# Fitting a nanobody around a loop phenylalanine

A phenylalanine sits on a hydrophobic loop of our target, a protein from unclassified Candidatus Omnitrophota containing a light-independent protochlorophyllide reductase subunit B-like C-terminal domain. The binder is a nanobody, numbered sequentially rather than by antibody convention.

Target sequence: MDWEKSVEEKFKRLLEKVPVFLRGMAEEKVSRKAESLAGKEGRPQVTEKDMVDAFFAETPFGFHGPMKNDMKDLGIDYTKYGHVR

Starting nanobody: EVQLVESGGGLVQPGGSLTLSCAASGFTGIINYSAWYRQAPGKKRELVAGIFDDGSTRYMDSVKGRFTISRDNAKNSVYLQMNSLRAEDTAVYYCAAVIVHGDKYEEYWGQGTLVTVSS

Predicted starting complex, target first:
Amino acid sequence: MDWEKSVEEKFKRLLEKVPVFLRGMAEEKVSRKAESLAGKEGRPQVTEKDMVDAFFAETPFGFHGPMKNDMKDLGIDYTKYGHVR
Amino acid sequence: EVQLVESGGGLVQPGGSLTLSCAASGFTGIINYSAWYRQAPGKKRELVAGIFDDGSTRYMDSVKGRFTISRDNAKNSVYLQMNSLRAEDTAVYYCAAVIVHGDKYEEYWGQGTLVTVSS
Repeated sequence: MDWEKSVEEKFKRLLEKVPVFLRGMAEEKVSRKAESLAGKEGRPQVTEKDMVDAFFAETPFGFHGPMKNDMKDLGIDYTKYGHVR
Repeated sequence: EVQLVESGGGLVQPGGSLTLSCAASGFTGIINYSAWYRQAPGKKRELVAGIFDDGSTRYMDSVKGRFTISRDNAKNSVYLQMNSLRAEDTAVYYCAAVIVHGDKYEEYWGQGTLVTVSS
């Protein structure tokens, strides 16, 4: 499935911030979830909303602090998509 | 300072069992992700098993059904029960941990414990 180019680049940058021990698993789980979200709506591309929702869905709660901080550092406003600060 | 101290390695016959332990100290809270890695001579370090703070686990295929990772949050310890050991399990086993500190995390390694499976 295609990703919007800017979203794919943001995904790669977020993965670089994920713990090395967990990076491969995060890539697999988050990308599968994001593509599932786009596919359920019949959309041909993964959007920033899909990627953000997928990170929140697949990231264990104990890692949400660092995840939110990483998104803020990259200029990704997850509150636009309904996620709590 | 955070320290990971491994124990339980040794010499064991094929088909035997060992329990590896990893005690973590020098922090407040819980370990958010713990794992055992192993490295045999001339090979890349590889994930053996991992466990998250929610209790979910992951295993490499060759150890499924033989190895069990577990944790005890009260003791800040992680364990690897190794059953039905084979010669190919011979390696140095390393404890690894990820600990979240607010909006950041830190990654830690132990020094390793040798497991030798030989008749």

That phenylalanine, Phe21, nestles among the binder's Tyr33 in CDR1, framework residues Tyr37 and Trp109, and part of CDR3. Each design below mutates the incumbent, the best binder so far. All structures, and all verdicts on binding, come from computation rather than measurement.

## Tyr33 to Ile, Lys104 to Tyr, Tyr105 to Phe

Binder Tyr33 touches target Phe21 and Leu22, while Lys104 grazes Pro66. Tyr105 lies against target Lys17, Val18, Pro19 and Pro66, hydrogen-bonding to the Lys17 and Val18 backbone. Are these mutations a help, a hindrance, or neither?

Prediction: A hindrance. Ile33 adds target Phe63, but Phe105 loses Pro66 and, lacking a hydroxyl, the hydrogen bonds. Packing around target Phe21 also shifts, so the blame may be shared.

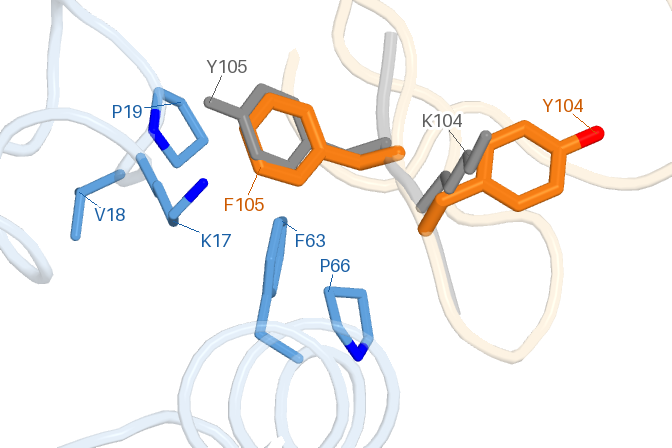
Tyr105 to Phe and Lys104 to Tyr, old side chains gray and new orange, with target Lys17, Val18, Pro19 and Pro66 in blue. The close-ups each come from a single predicted structure, whose polar contacts are dashed; the description keeps to bonds found in a majority of the models.

## Ile30 to Ser

Ile30, in CDR1, has no lasting contact with the target. Is serine worth it?

Prediction: Probably not; binding is expected to fall. Serine makes no steady contact either, yet binder Tyr33 loses target Phe21, suggesting an indirect effect on CDR1's shape.

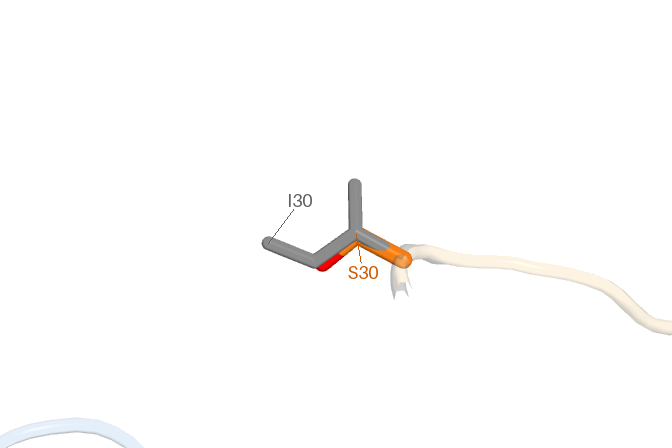
Ile30 to Ser, with no target residue near enough to draw.

## Tyr33 to Gln

The binder's Tyr33 ring rests on target Phe21 and Leu22. How does glutamine stack up against the incumbent?

Prediction: Far behind, with no reliable bound arrangement. A flexible, polar amide is probably a poor substitute for a ring against this greasy loop.

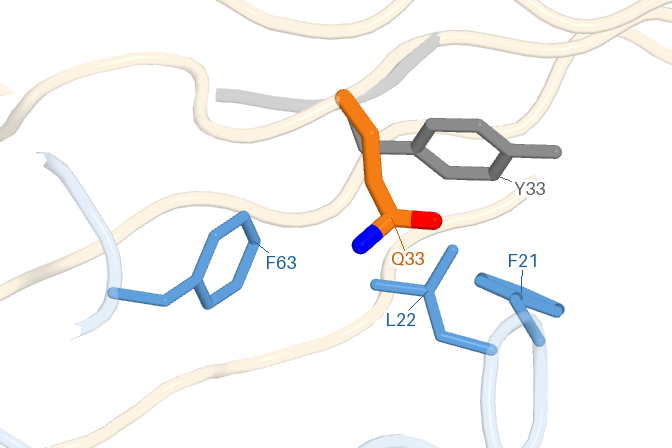
Tyr33 to Gln, overlaid on the incumbent's pose, with target Phe21, Leu22 and Phe63.

## Ala96 to Met, Val100 to Gln, Tyr105 to Leu

In CDR3, Ala96 touches target Phe21, Val100 meets Phe63 and Pro66, and Tyr105 bonds to the target backbone. Is the effect on affinity positive, negative, or null?

Prediction: Strongly negative. No convincing complex emerges. Crowding at 96, polarity at 100 and lost hydrogen bonds at 105 are all plausible causes.

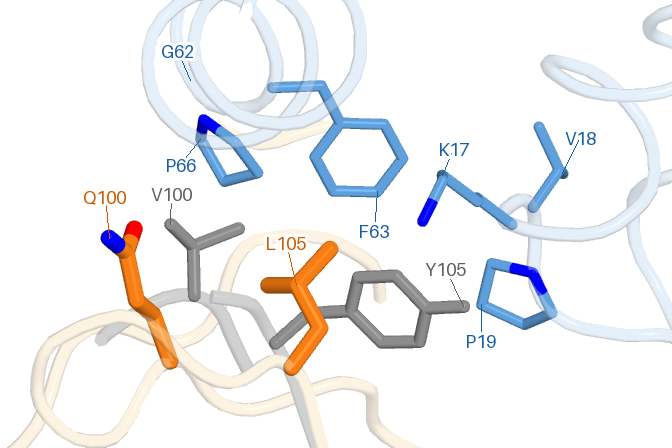
Tyr105 to Leu and Val100 to Gln, with target Lys17, Pro19, Phe63 and Pro66.

## Asn32 to Gly

Asn32, in CDR1, leans on target Phe63. Would glycine help or hurt the interaction?

Prediction: Help, and this design becomes the incumbent. Gly32 only brushes Phe63, so contacts do not explain the gain. Perhaps glycine relaxes the loop, or avoids burying a polar amide.

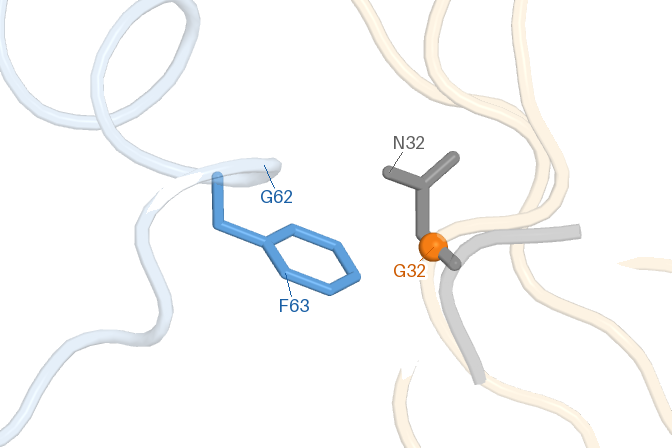
Asn32 to Gly, with target Gly62 and Phe63.

## Gly102 to Phe, Tyr105 to Ile, Glu107 to Leu

Binder Gly102 skims target Gly65 and Pro66. Tyr105 hydrogen-bonds to the target backbone at Lys17 and Val18, as Glu107 does at Val20 and Phe21. What is the verdict: help, hindrance, or neither?

Prediction: A major hindrance, leaving no trustworthy binding geometry. The hydrophobic replacements cannot make side-chain hydrogen bonds, which may matter, as may the bulk at 102.

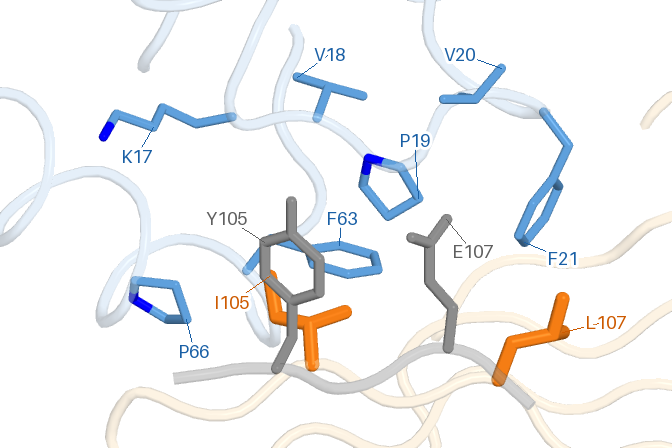
Tyr105 to Ile and Glu107 to Leu, with target Lys17 through Phe21.

## Val100 to Ile, Asp103 to Asn, Tyr105 to Thr

Binder Val100 covers target Phe63 and Pro66, Asp103 meets Asn69, and Tyr105 holds the Lys17 and Val18 backbone. Is this trio worth making?

Prediction: Probably, yes. A gain in binding is expected, and all three carry forward. Ile100 adds target Gly62, Asn103 adds Gly65, and Thr105 sits against Pro19, Phe63 and Pro66. A closer fit along the target helix may outweigh losing the tyrosine's hydrogen bonds and binder Glu107's bond to Phe21.

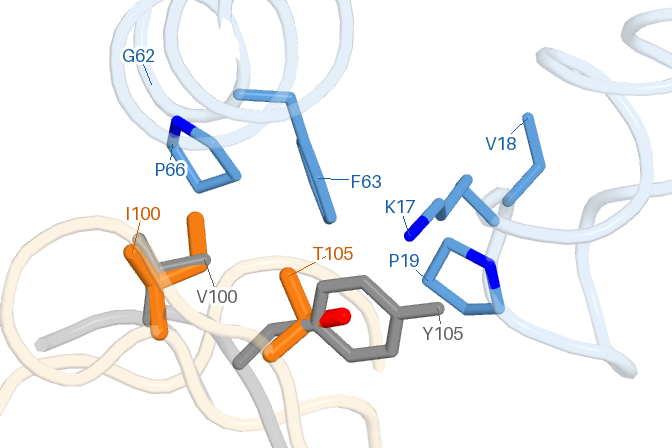
Tyr105 to Thr and Val100 to Ile, with target Pro19, Gly62, Phe63 and Pro66.

## Phe52 to Trp, Gly102 to Asn, Glu107 to Asn

Phe52, in CDR2, spans target Leu22, Met25, Pro60 and Phe63. Binder Gly102 grazes Pro66, while Glu107 touches Pro19 and Phe21 and bonds to the Val20 backbone. How does this design compare on binding?

Prediction: Ahead, making it the new incumbent. Trp52 covers the same patch, Asn102 has no stable contact, and Asn107 keeps the packing without the hydrogen bond. The larger ring may fill the hydrophobic patch better, though its contribution is not isolated.

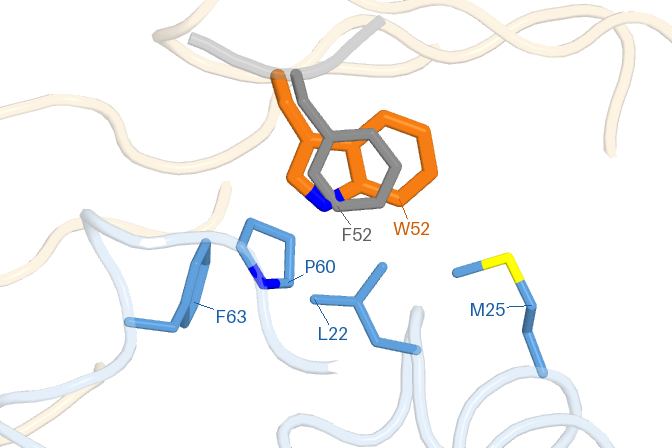
Phe52 to Trp, with target Leu22, Met25, Pro60 and Phe63.

## Asn103 to Asp, Glu106 to Phe, Asn107 to Asp

Binder Asn103 meets target Gly65 and Asn69, Asn107 meets Pro19 and Phe21, and Glu106 has no regular target partner. Is the effect on affinity positive, negative, or null?

Prediction: About null, so the incumbent stays. Asp107 gains a hydrogen bond to the target's Val20 backbone, Asp103 loses Asn69, and Phe106 stays unengaged. The gain and loss may cancel.

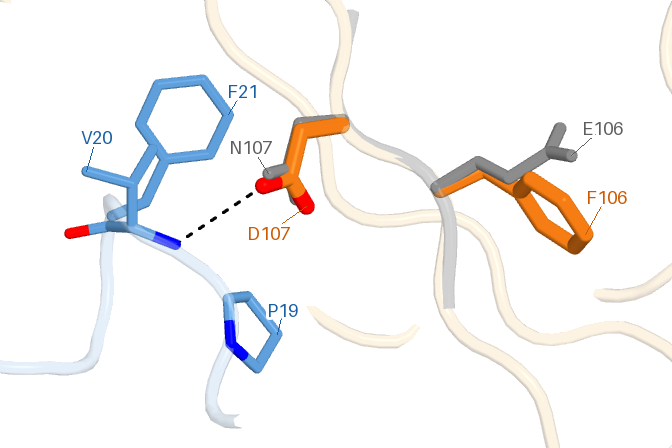
Asn107 to Asp and Glu106 to Phe, with target Pro19, Val20 and Phe21.

## Tyr33 to Trp, Arg58 to Thr, Ala97 to Val

Binder Tyr33 now touches target Phe21, Leu22 and Phe63. Arg58, in CDR2, bonds to the Phe21 backbone and lies against Met25, while Ala97 skims Phe21. Would these mutations help or hurt?

Prediction: Hurt. Trp33 reaches target Met25, but binder Trp52 loses it. Thr58 drops the hydrogen bond, which binder Tyr37 takes up while losing its Phe21 packing. This reshuffling probably loosens the fit.

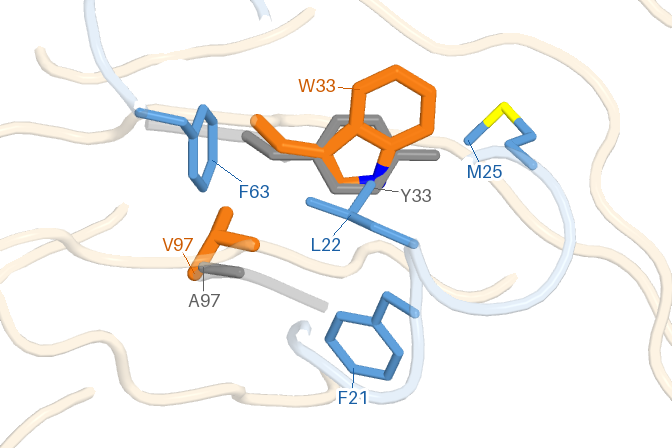
Tyr33 to Trp and Ala97 to Val, with target Phe21, Leu22, Met25 and Phe63.

## Trp52 to Met

Binder Trp52 bridges target Leu22, Met25, Pro60 and Phe63. Is methionine a help, a hindrance, or neither?

Prediction: A hindrance. Met52 misses target Met25, while binder Tyr33 loses Phe63 and Asn107 loses Pro19. Hydrophobicity alone seems insufficient: a broad ring probably both covers the patch and steadies the surrounding interface.

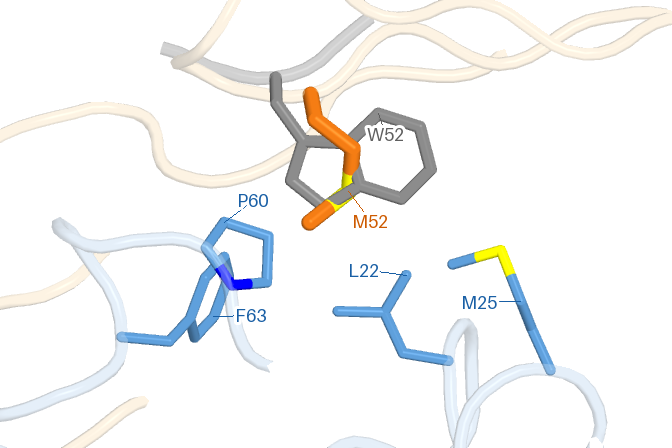
Trp52 to Met, with target Leu22, Met25, Pro60 and Phe63.

## Tyr33 to Ser, Val98 to Leu, Asn107 to Trp

These binder residues all flank target Phe21, with Val98 also touching Pro19 and Phe63. Are the swaps worth it?

Prediction: Probably not; binding is expected to fall sharply, and no dependable complex appears. Serine removes a ring that already seems important, while the larger residues may crowd the target loop.

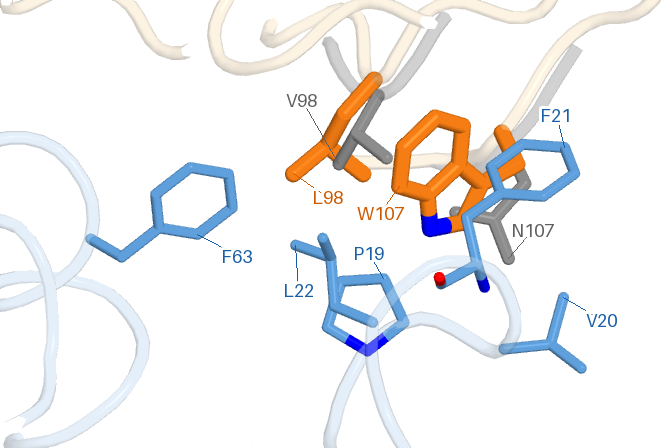
Asn107 to Trp and Val98 to Leu, overlaid on the incumbent's pose, with target Pro19 through Leu22 and Phe63.

## Ala97 to Gly, Thr105 to Arg, Asn107 to Ser

Binder Ala97 brushes target Phe21, Thr105 contacts Pro19, Phe63 and Pro66, and Asn107 contacts Pro19 and Phe21. Where does this design stand against the incumbent?

Prediction: Far behind. Yet Arg105 keeps the packing and adds a salt bridge to target Asp70 and a hydrogen bond to the Lys17 backbone. Ser107 loses Pro19, but the contacts hardly explain so large a drop. Glycine may destabilize the base of CDR3.

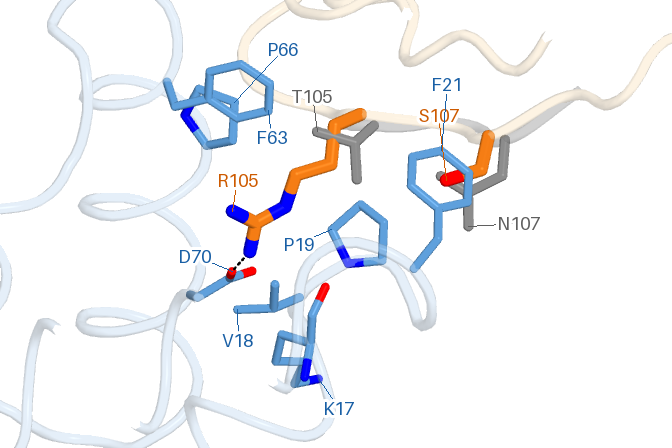
Thr105 to Arg and Asn107 to Ser, with target Lys17, Pro19, Phe21 and Asp70.

## Val98 to Phe, Ile100 to His, Asn103 to Lys

Binder Val98 sits among target Pro19, Phe21 and Phe63, Ile100 against Phe63 and Pro66, and Asn103 against Gly65 and Asn69. Is the change in affinity positive, negative, or null?

Prediction: Strongly negative, with no credible placement of the binder. Phenylalanine may overfill valine's space, and histidine may be too polar for its surroundings.

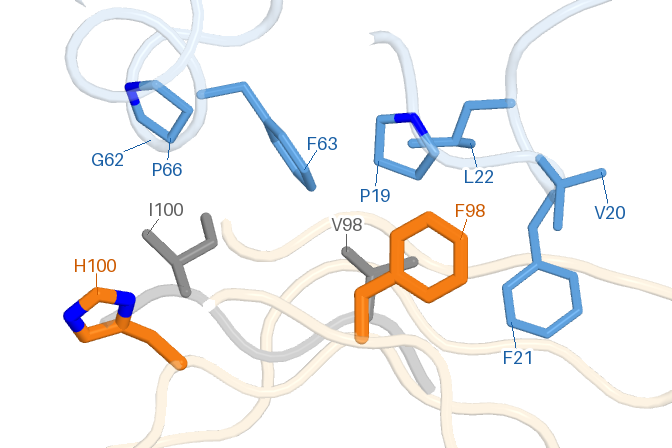
Val98 to Phe and Ile100 to His, overlaid on the incumbent's pose, with target Pro19, Phe21, Phe63 and Pro66.

## Lys104 to His, Asn107 to Leu, Tyr108 to Leu

Binder Lys104 skims target Pro66 and Asn69, Asn107 rests on Pro19 and Phe21, and Tyr108 grazes Phe21. Would this combination help or hurt?

Prediction: Hurt, badly. Leu107 loses target Pro19, Leu108 has no steady contact, and binder Tyr33 loses Phe63, although Ile100 gains Gly62. These modest shifts offer only a partial explanation.

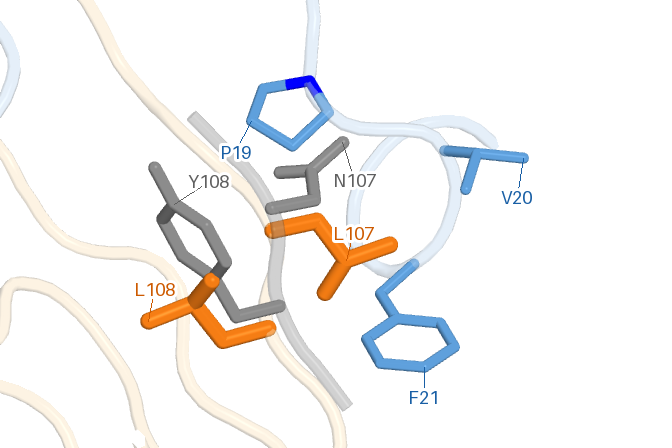
Asn107 to Leu and Tyr108 to Leu, with target Pro19, Val20 and Phe21.

## Tyr33 to Val, Asn103 to Phe, Thr105 to Lys

Binder Tyr33 and Thr105 each link the target loop to Phe63, while Asn103 meets target Gly65 and Asn69. Help, hindrance, or neither?

Prediction: A severe hindrance, without a reliable bound structure. Losing the ring at 33 is a reasonable suspect, but the added bulk and charge in CDR3 could contribute.

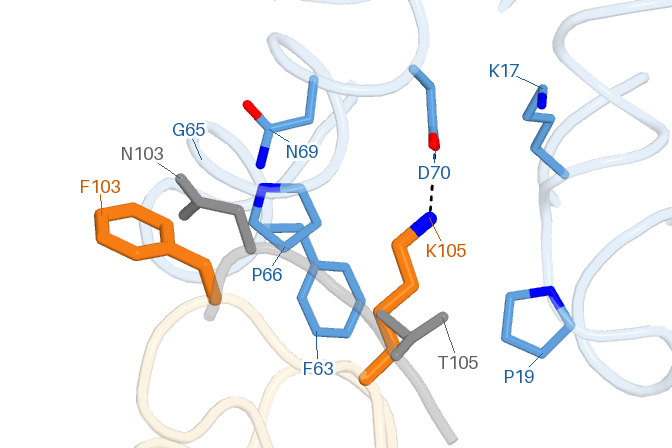
Thr105 to Lys and Asn103 to Phe, with target Pro19, Phe63, Gly65, Pro66 and Asn69.

## Ala97 to Ile, Val98 to Trp, Asn103 to Phe

Binder Ala97 lightly touches target Phe21, Val98 fits among Pro19, Phe21 and Phe63, and Asn103 borders Gly65 and Asn69. Are larger side chains worth it?

Prediction: Probably not; a steep loss is expected, and the binder finds no convincing position. Like the other enlargements at 98, this suggests crowding, though each comes with other mutations.

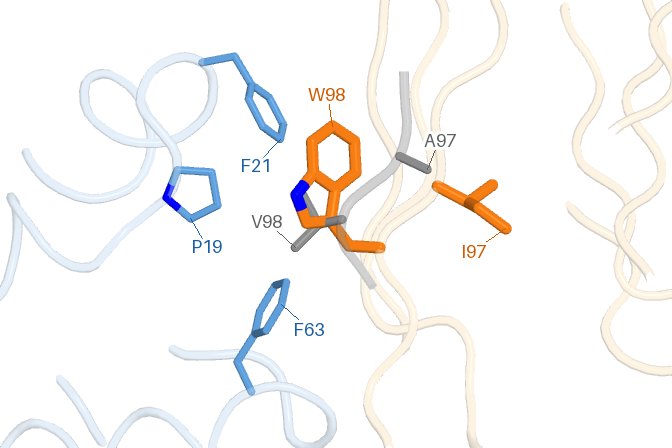
Val98 to Trp and Ala97 to Ile, with target Pro19, Phe21 and Phe63.

## The resulting nanobody

The best design carries Asn32 to Gly, Phe52 to Trp, Val100 to Ile, Gly102 to Asn, Asp103 to Asn, Tyr105 to Thr and Glu107 to Asn. It is predicted to bind far better than the start, with a confidently modelled interface.

Final sequence: EVQLVESGGGLVQPGGSLTLSCAASGFTGIIGYSAWYRQAPGKKRELVAGIWDDGSTRYMDSVKGRFTISRDNAKNSVYLQMNSLRAEDTAVYYCAAVIIHNNKTENYWGQGTLVTVSS

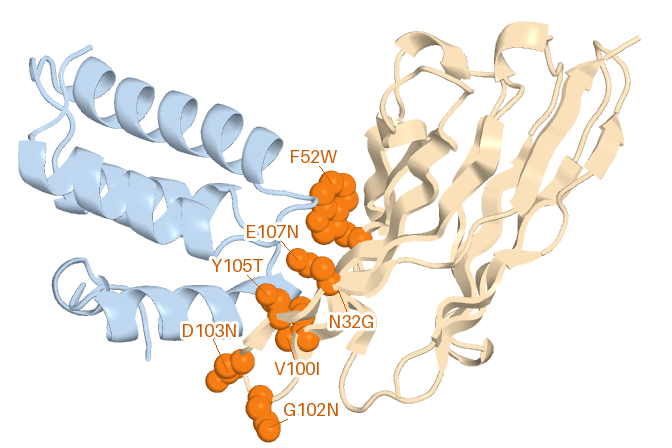
The final complex, target pale blue and binder pale orange, with mutated side chains as orange spheres.

## What this target wants

The predictions favor a close hydrophobic fit around target Pro19, Phe21, Leu22 and Phe63. On the binder, that means aromatic Tyr33, Tyr37 and Trp109 with compact Ala96 and Val98 around Phe21, and Arg58 bonding to its backbone. Position 52 suits a broad ring, with tryptophan ahead of methionine.

Along the target helix, the favored binder has glycine at 32 and the combination of Ile100, Asn103 and Thr105. At 107, asparagine or aspartate appears suitable, each keeping contact with target Pro19 and Phe21.

The predictions discourage replacing binder Tyr33, enlarging positions 96 to 98, or putting long, positive side chains at 105, though much of that evidence comes from combined mutations. A new salt bridge does not guarantee better predicted binding, and even a residue outside the interface, such as binder Ile30, can be costly to change.